Shaping a minibinder against an HNH endonuclease

The starting design is a minibinder of 67 residues, folded into three helices that rest on a largely helical surface of an HNH endonuclease from Methanobrevibacter sp.

Target sequence: MKQSEIQQRKQALQNGNGFCPICHKPLTQVQGAHRIANKEMWRKKYGSWVIDSPVNMVIVDSLSCNNSVDVGSSYGKHLEIIADILISEYERMWGTVGIGYLADKLKAKYKELEK

Starting binder: MNREDFVEIVANKLIERVKEYGVPNPEDVARELAERLVDAFENASSPEEAGERFEEAIDEILDKFFQ

Predicted complex (target, then binder):
């Protein structure tokens, strides 16, 4: 297993809640499943930052659950996943600052207007 | 990849977050945030630069939609 995939799996496990999203049972195994498959064609099309993202990996409890994760070649589902990755990367860099930053700016603006 | 379709998907994922801010016209704000986020990641040479670009864009969005 490549070092980048080890890191991806570790982070994907931390992002979860300890339950398999396919069977809804507590995890007894740690199997990493790519949502957009780890294939050269997708890596060339979308870039490694997409394929290797922890958001592109789901931790599941079994090989059977693993088989249910791959979204195939659905362009619409690929765009949904890439959008999730983009938002997650930004929120990670800012923590919750991006979301809370706007709220704090708005609160400050309203207080200024009340003067 | 159709950039407009991608921006719309990002905006739709942001809309509930934006509604939590209590802003007027949350759909328009979400779309503008989505466009700026996509621009920041397309044009930045590092994640840190992308964050800086987005922070600047937040200030511009606040001026646009709340002034």
């Amino acid at each position: 297993m490549k070092q980048s995939e080890i890191q991806q799996r570790k982070q994907a496990l931390q992002n979860g809640n300890g339950f398999c999203p396919i069977c809804h049972k507590p995890l007894t195994q740690v199997q990493g499943a790519h949502r957009i498959a780890n294939k050269e064609m997708w890596r060339k099309k979308y870039g490694s930052w997409v394929i290797d993202s922890p958001v592109n990996m789901v931790i599941v409890d079994s090989l059977s659950c693993n088989n249910s994760v791959d979204v195939g070649s659905s362009y619409g589902k690929h765009l949904e996943i890439i959008a999730d990755i983009l938002i997650s990367e930004y929120e990670r860099m800012w923590g919750t600052v991006g979301i809370g930053y706007l709220a704090d700016k708005l609160k400050a603006k309203y207080k200024e207007l009340e003067k | 990849m159709n950039r407009e379709d991608f921006v719309e998907i990002v905006a739709n994922k942001l809309i509930e977050r934006v509604k939590e801010y209590g802003v007027p016209n949350p759909e328009d704000v979400a779309r503008e945030l989505a466009e700026r986020l996509v621009d920041a990641f397309e044009n930045a040479s590092s994640p840190e630069e992308a964050g800086e670009r987005f922070e600047e864009a937040i200030d511009e969005i606040l001026d646009k939609f709340f002034q």

The binder's first helix lays F6, I9, V10 and L14 along the target's L79 to I87, while its K13 forms salt bridges with target E80 and D84, and its R17 with target E91. The second helix covers target L86 and Y90, and the third runs past target W94, Y101 and K105. All structures here are computer models, and every effect on binding is predicted from them rather than measured. Edits are always to the binder, and each variant is built on and compared with the best design so far.

1. P24→V + F41→Y is expected to help, and both edits are kept. In the second helix, F41 lay against target L86 and Y90. Tyrosine keeps L86, trades Y90 for W49 and V50, and hydrogen-bonds to the backbone of target Y46. Loop residue 24 loses its faint touch on target Y110. The added hydroxyl is the likelier source of the gain, though neither edit is tested alone.

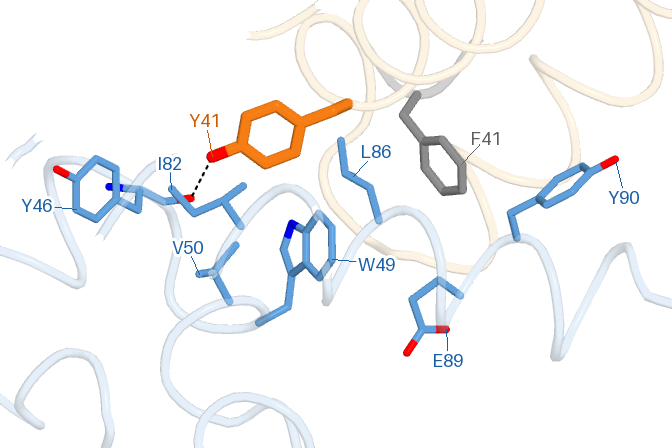
F41→Y near target Y46, W49 and L86, with the old side chain gray, the new one orange and target residues blue. These views use one predicted model apiece and draw its polar contacts as dashes; only those that persist from model to model count as bonds in the text.

2. K13→T + L37→T is expected to hurt badly and is dropped. The model finds no reliable placement for this binder. Threonine is uncharged and short, so it probably replaces neither K13's salt bridges to target E80 and D84 nor L37's packing against target Y90.

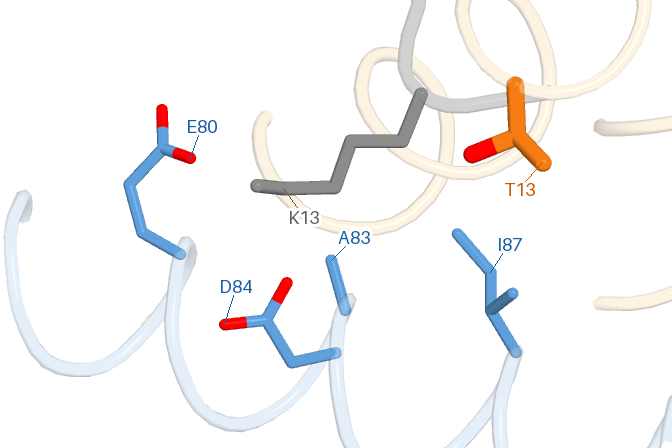
K13→T, overlaid on the earlier pose, beside target E80, A83, D84 and I87.

3. V23→T is expected to hurt, so valine stays. This loop residue only grazed target L102 and L106, and threonine settles against L106. The closer contact does not explain the loss, but burying a hydroxyl beside leucine may carry a cost.

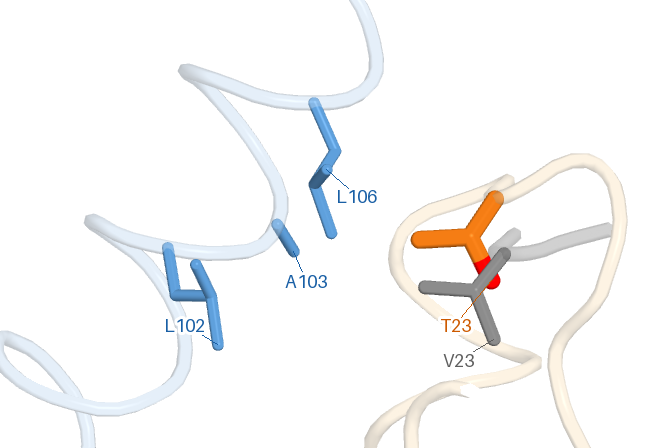
V23→T with target L102, A103 and L106.

4. The pair P47→S + E48→L, in the third helix, is also expected to hurt and is set aside. Proline touched target W49 and E89, whereas serine retains only W49. Leucine skims target M93 just as glutamate did. Losing proline's rigid ring may matter, but the effects cannot be separated.

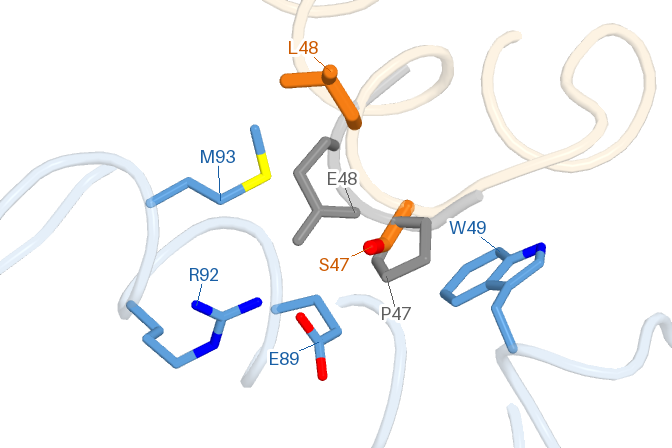
P47→S + E48→L near target W49, E89, R92 and M93.

5. A50→L is expected to help and joins the best design so far. Alanine at this third-helix position made no lasting contact, while leucine reaches target W49 and L86. The larger nonpolar side chain apparently fills unused space on a hydrophobic patch.

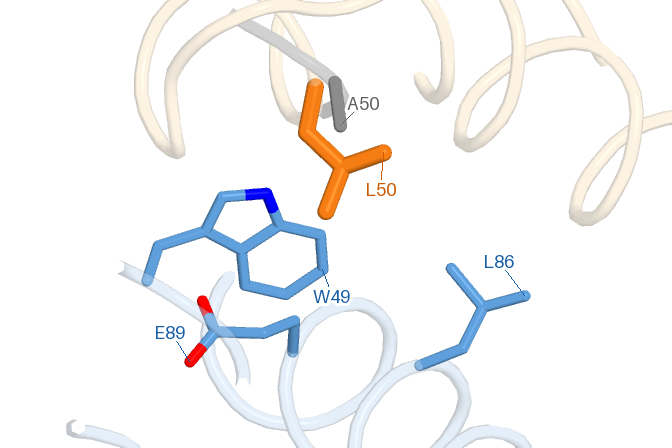
A50→L facing target W49, L86 and E89.

6. D5→N + F54→R is expected to help, and both edits carry forward. Residue 5 stays at the fringe, near target L79. In the third helix, F54 lay on target L86, E89 and Y90; arginine instead rests on W94 and V97 and hydrogen-bonds to the M93 backbone. Its long stem and polar tip seem suited to this helix end, although D5→N may contribute.

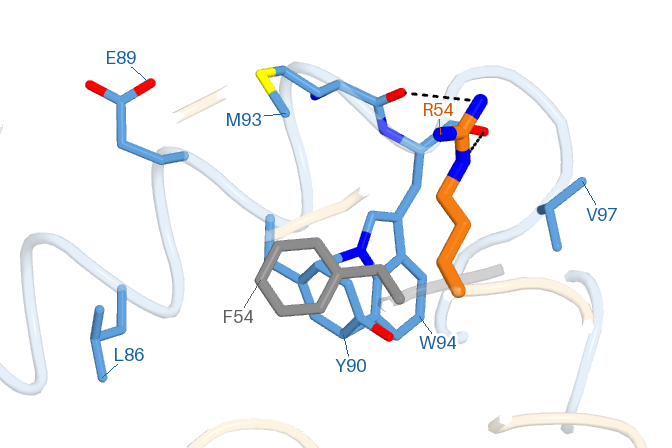
F54→R among target L86, Y90, M93, W94 and V97.

7. P47→K is expected to hurt severely, and proline is retained. Lysine preserves the contacts with target W49 and E89 and even forms a salt bridge with E89, but it also approaches the positive target R92. Repulsion, or the loss of proline's backbone constraint, may outweigh the new ion pair.

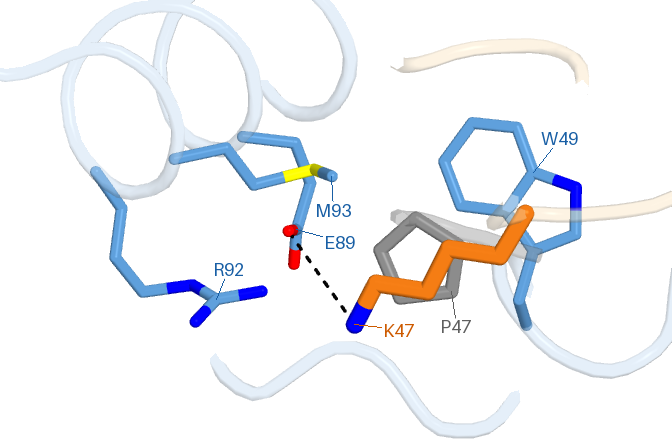
P47→K beside target W49, E89 and R92.

8. With I9→V + R53→L, the change is expected to hurt, and neither edit is kept. Shortening I9 in the first helix preserves contact with target E80 but gives up L79. Leucine 53 reaches target Y90, where arginine had no stable partner. That addition may not repay the lost packing.

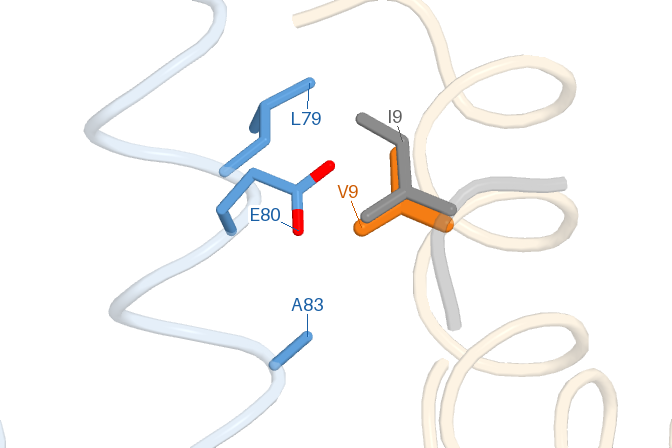
I9→V with target L79, E80 and A83.

9. V23→T + P26→L is expected to hurt greatly and is discarded. No dependable docking emerges. V23 had been resting on target A103, while P26 had no consistent target contact. Threonine 23 was already unfavorable in variant 3, and removing proline may also disturb the start of the second helix.

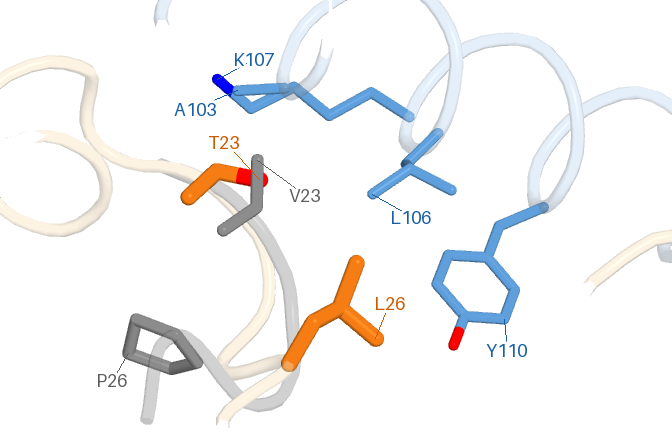
V23→T + P26→L near target A103, L106, K107 and Y110.

10. V24→L + L33→Y is expected to help, and this becomes the best design so far. Residue 24 contacts target Y110 before and after. In the second helix, L33 touched only target L102, but tyrosine also spans Y90, G98 and I99. Its broad ring plausibly fills the space between the target's helices, though the gain belongs to the pair.

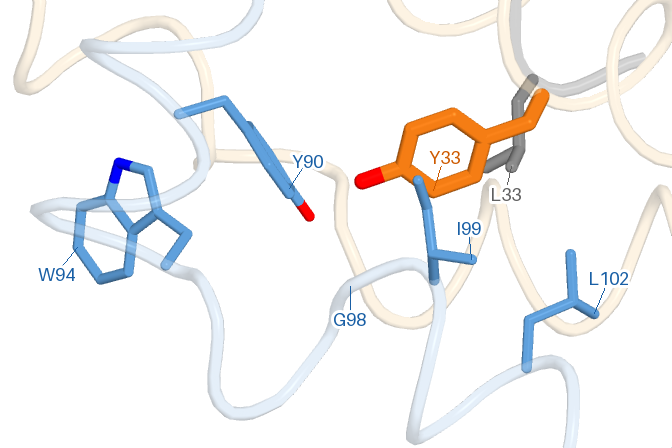
L33→Y among target Y90, G98, I99 and L102.

11. P47→N + I61→L is expected to hurt sharply and is not adopted. The binding arrangement becomes uncertain. P47 had contacted target W49 and E89, with a backbone hydrogen bond to W94, and I61 lay against target L102. Every variant replacing P47 has fared worse, suggesting that its shape matters, although I61→L could share the blame.

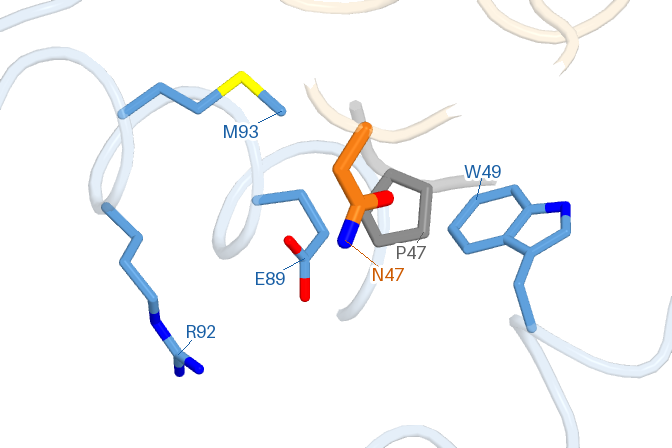
P47→N near target W49, E89, R92 and M93.

12. F6→Y + R54→A is expected to hurt a great deal, so both are left behind. F6 nestled among target L79, I82, A83 and L86, and tyrosine holds only L79 and I82. Alanine 54 touches target Y90 but gives up W94 and V97. A hydroxyl may fit poorly in the first, nonpolar site, and a methyl group is probably too short for the second.

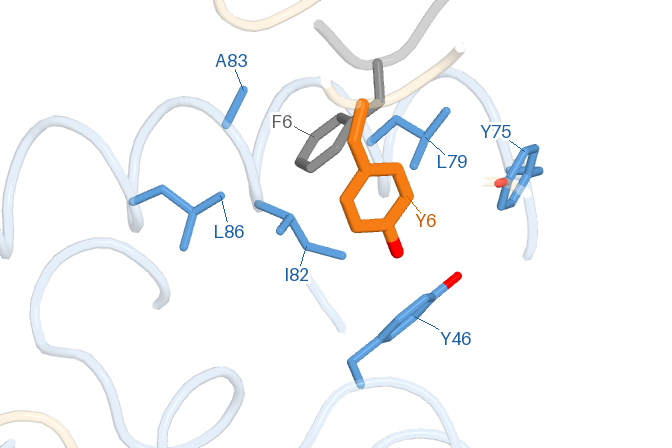
F6→Y with target L79, I82, A83 and L86.

13. Combining G22→W + L50→N is expected to hurt heavily, and the variant is abandoned. Tryptophan, like glycine, merely brushes target K107. Leucine 50 lay against target W49 and Y90; asparagine hydrogen-bonds to Y90 but leaves W49. The polar bond may be a poor exchange for hydrophobic packing, and replacing glycine could strain the loop.

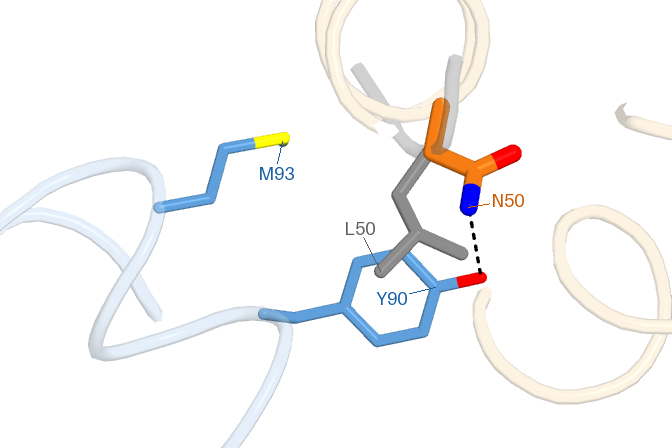
L50→N beside target Y90 and M93, with the old binder overlaid on the new pose.

14. V18→I + E48→G is expected to hurt and goes no further. Residue 18, in the first helix, shifts from target I99 to A103, while glycine 48 all but loses glutamate's contact with target M93. Glycine may also weaken the third helix.

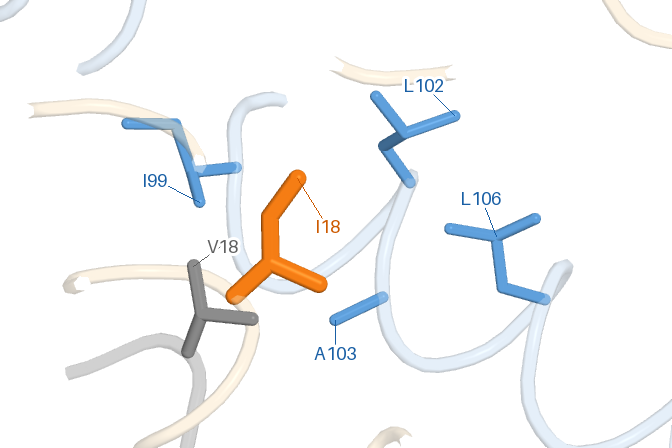
V18→I near target I99, L102, A103 and L106.

15. Y41→L + R54→F is expected to hurt substantially and is not kept. Leucine still meets target W49 and L86, but loses I82 and the hydrogen bond to the Y46 backbone. Phenylalanine 54 keeps target W94 and exchanges V97 for L86, Y90 and M93. The extra nonpolar contact does not rescue the pair, consistent with the gains when Y41 and R54 first appeared.

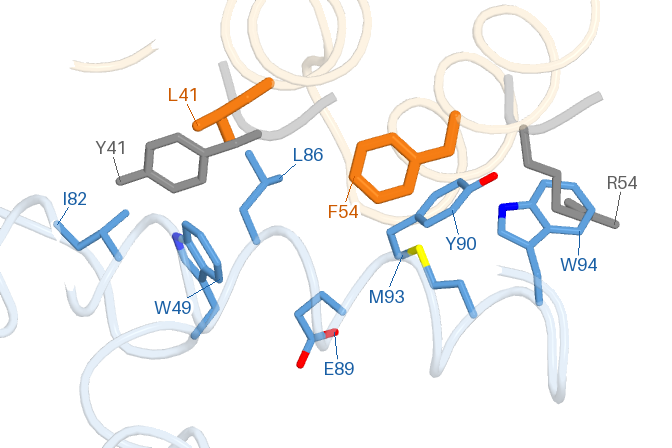
Y41→L + R54→F with target W49, I82, L86, Y90, M93 and W94.

16. F6→E + L14→Q is expected to hurt profoundly, leaving the best design so far unchanged. The binder can no longer be positioned with confidence. F6 had covered the nonpolar patch around target I82, and L14 had met target I87 and I99. Charged or polar replacements would probably be costly to bury there.

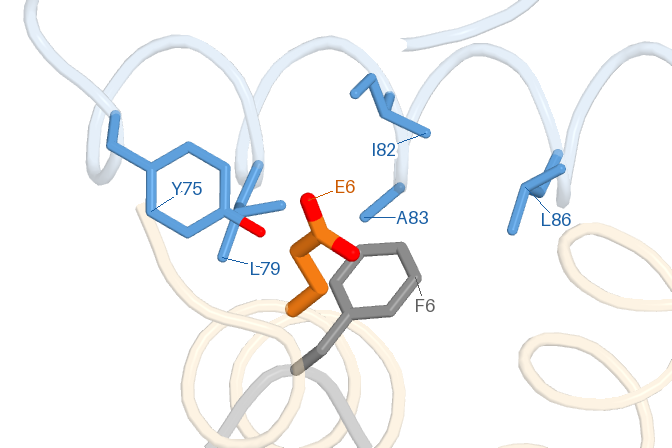
F6→E, overlaid on the earlier pose, near target L79, I82, A83 and L86.

17. F6→L + K13→E is expected to hurt considerably and is dropped. The smaller leucine retains target L79, I82 and A83 but misses L86. Glutamate 13 loses the salt bridges to target E80 and D84 and puts a negative charge beside D84. Charge reversal is a likely culprit, though reduced packing may add to it.

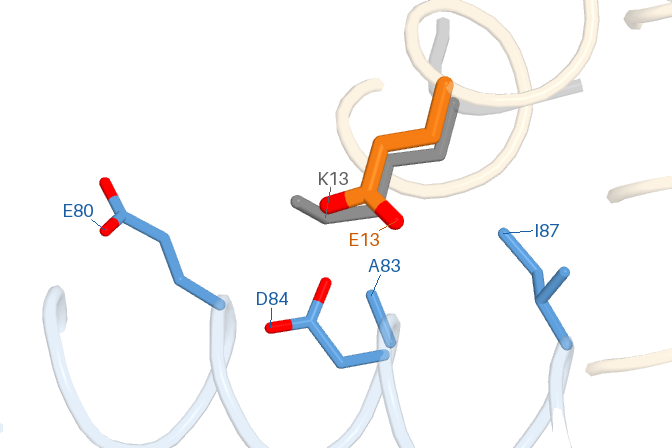
K13→E facing target E80, A83, D84 and I87.

The best design overall is variant 10, which differs from the start by D5→N + P24→L + L33→Y + F41→Y + A50→L + F54→R. It is predicted to bind far better than the starting design, with a confidently modelled interface.

Final binder: MNRENFVEIVANKLIERVKEYGVLNPEDVAREYAERLVDAYENASSPEELGERREEAIDEILDKFFQ

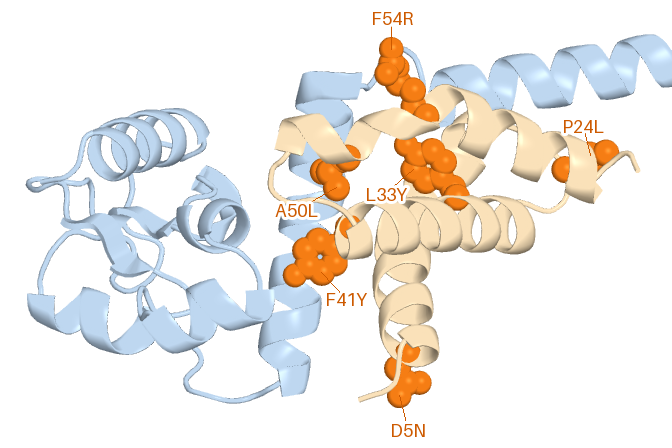
The final complex, with the target pale blue, the binder pale orange and side chains that differ from the start as orange spheres.

The predictions favor a binder that covers the target's nonpolar surface and matches the polar groups around it. On the binder, that means phenylalanine at 6 and aliphatic side chains at 9, 10, 14 and 37 along target L79 to Y90, leucine at 50 against target W49, and a broad tyrosine at 33 between target Y90 and L102. Binder I58, I61, L62, F65 and F66 extend the cover from target Y101 to L113. Positive residues at binder 13 and 17 complement target E80, D84 and E91, while Y41 offers a hydroxyl to the target's Y46 backbone and R54 reaches target W94 and V97.

The same predictions argue for keeping binder P47 and V23, and against shrinking or adding polarity to the buried side chains, or placing like charges beside target D84 or R92. Support is most direct for positions 23, 47 and 50, which were edited alone; the other preferences are inferred from paired edits and modelled contacts.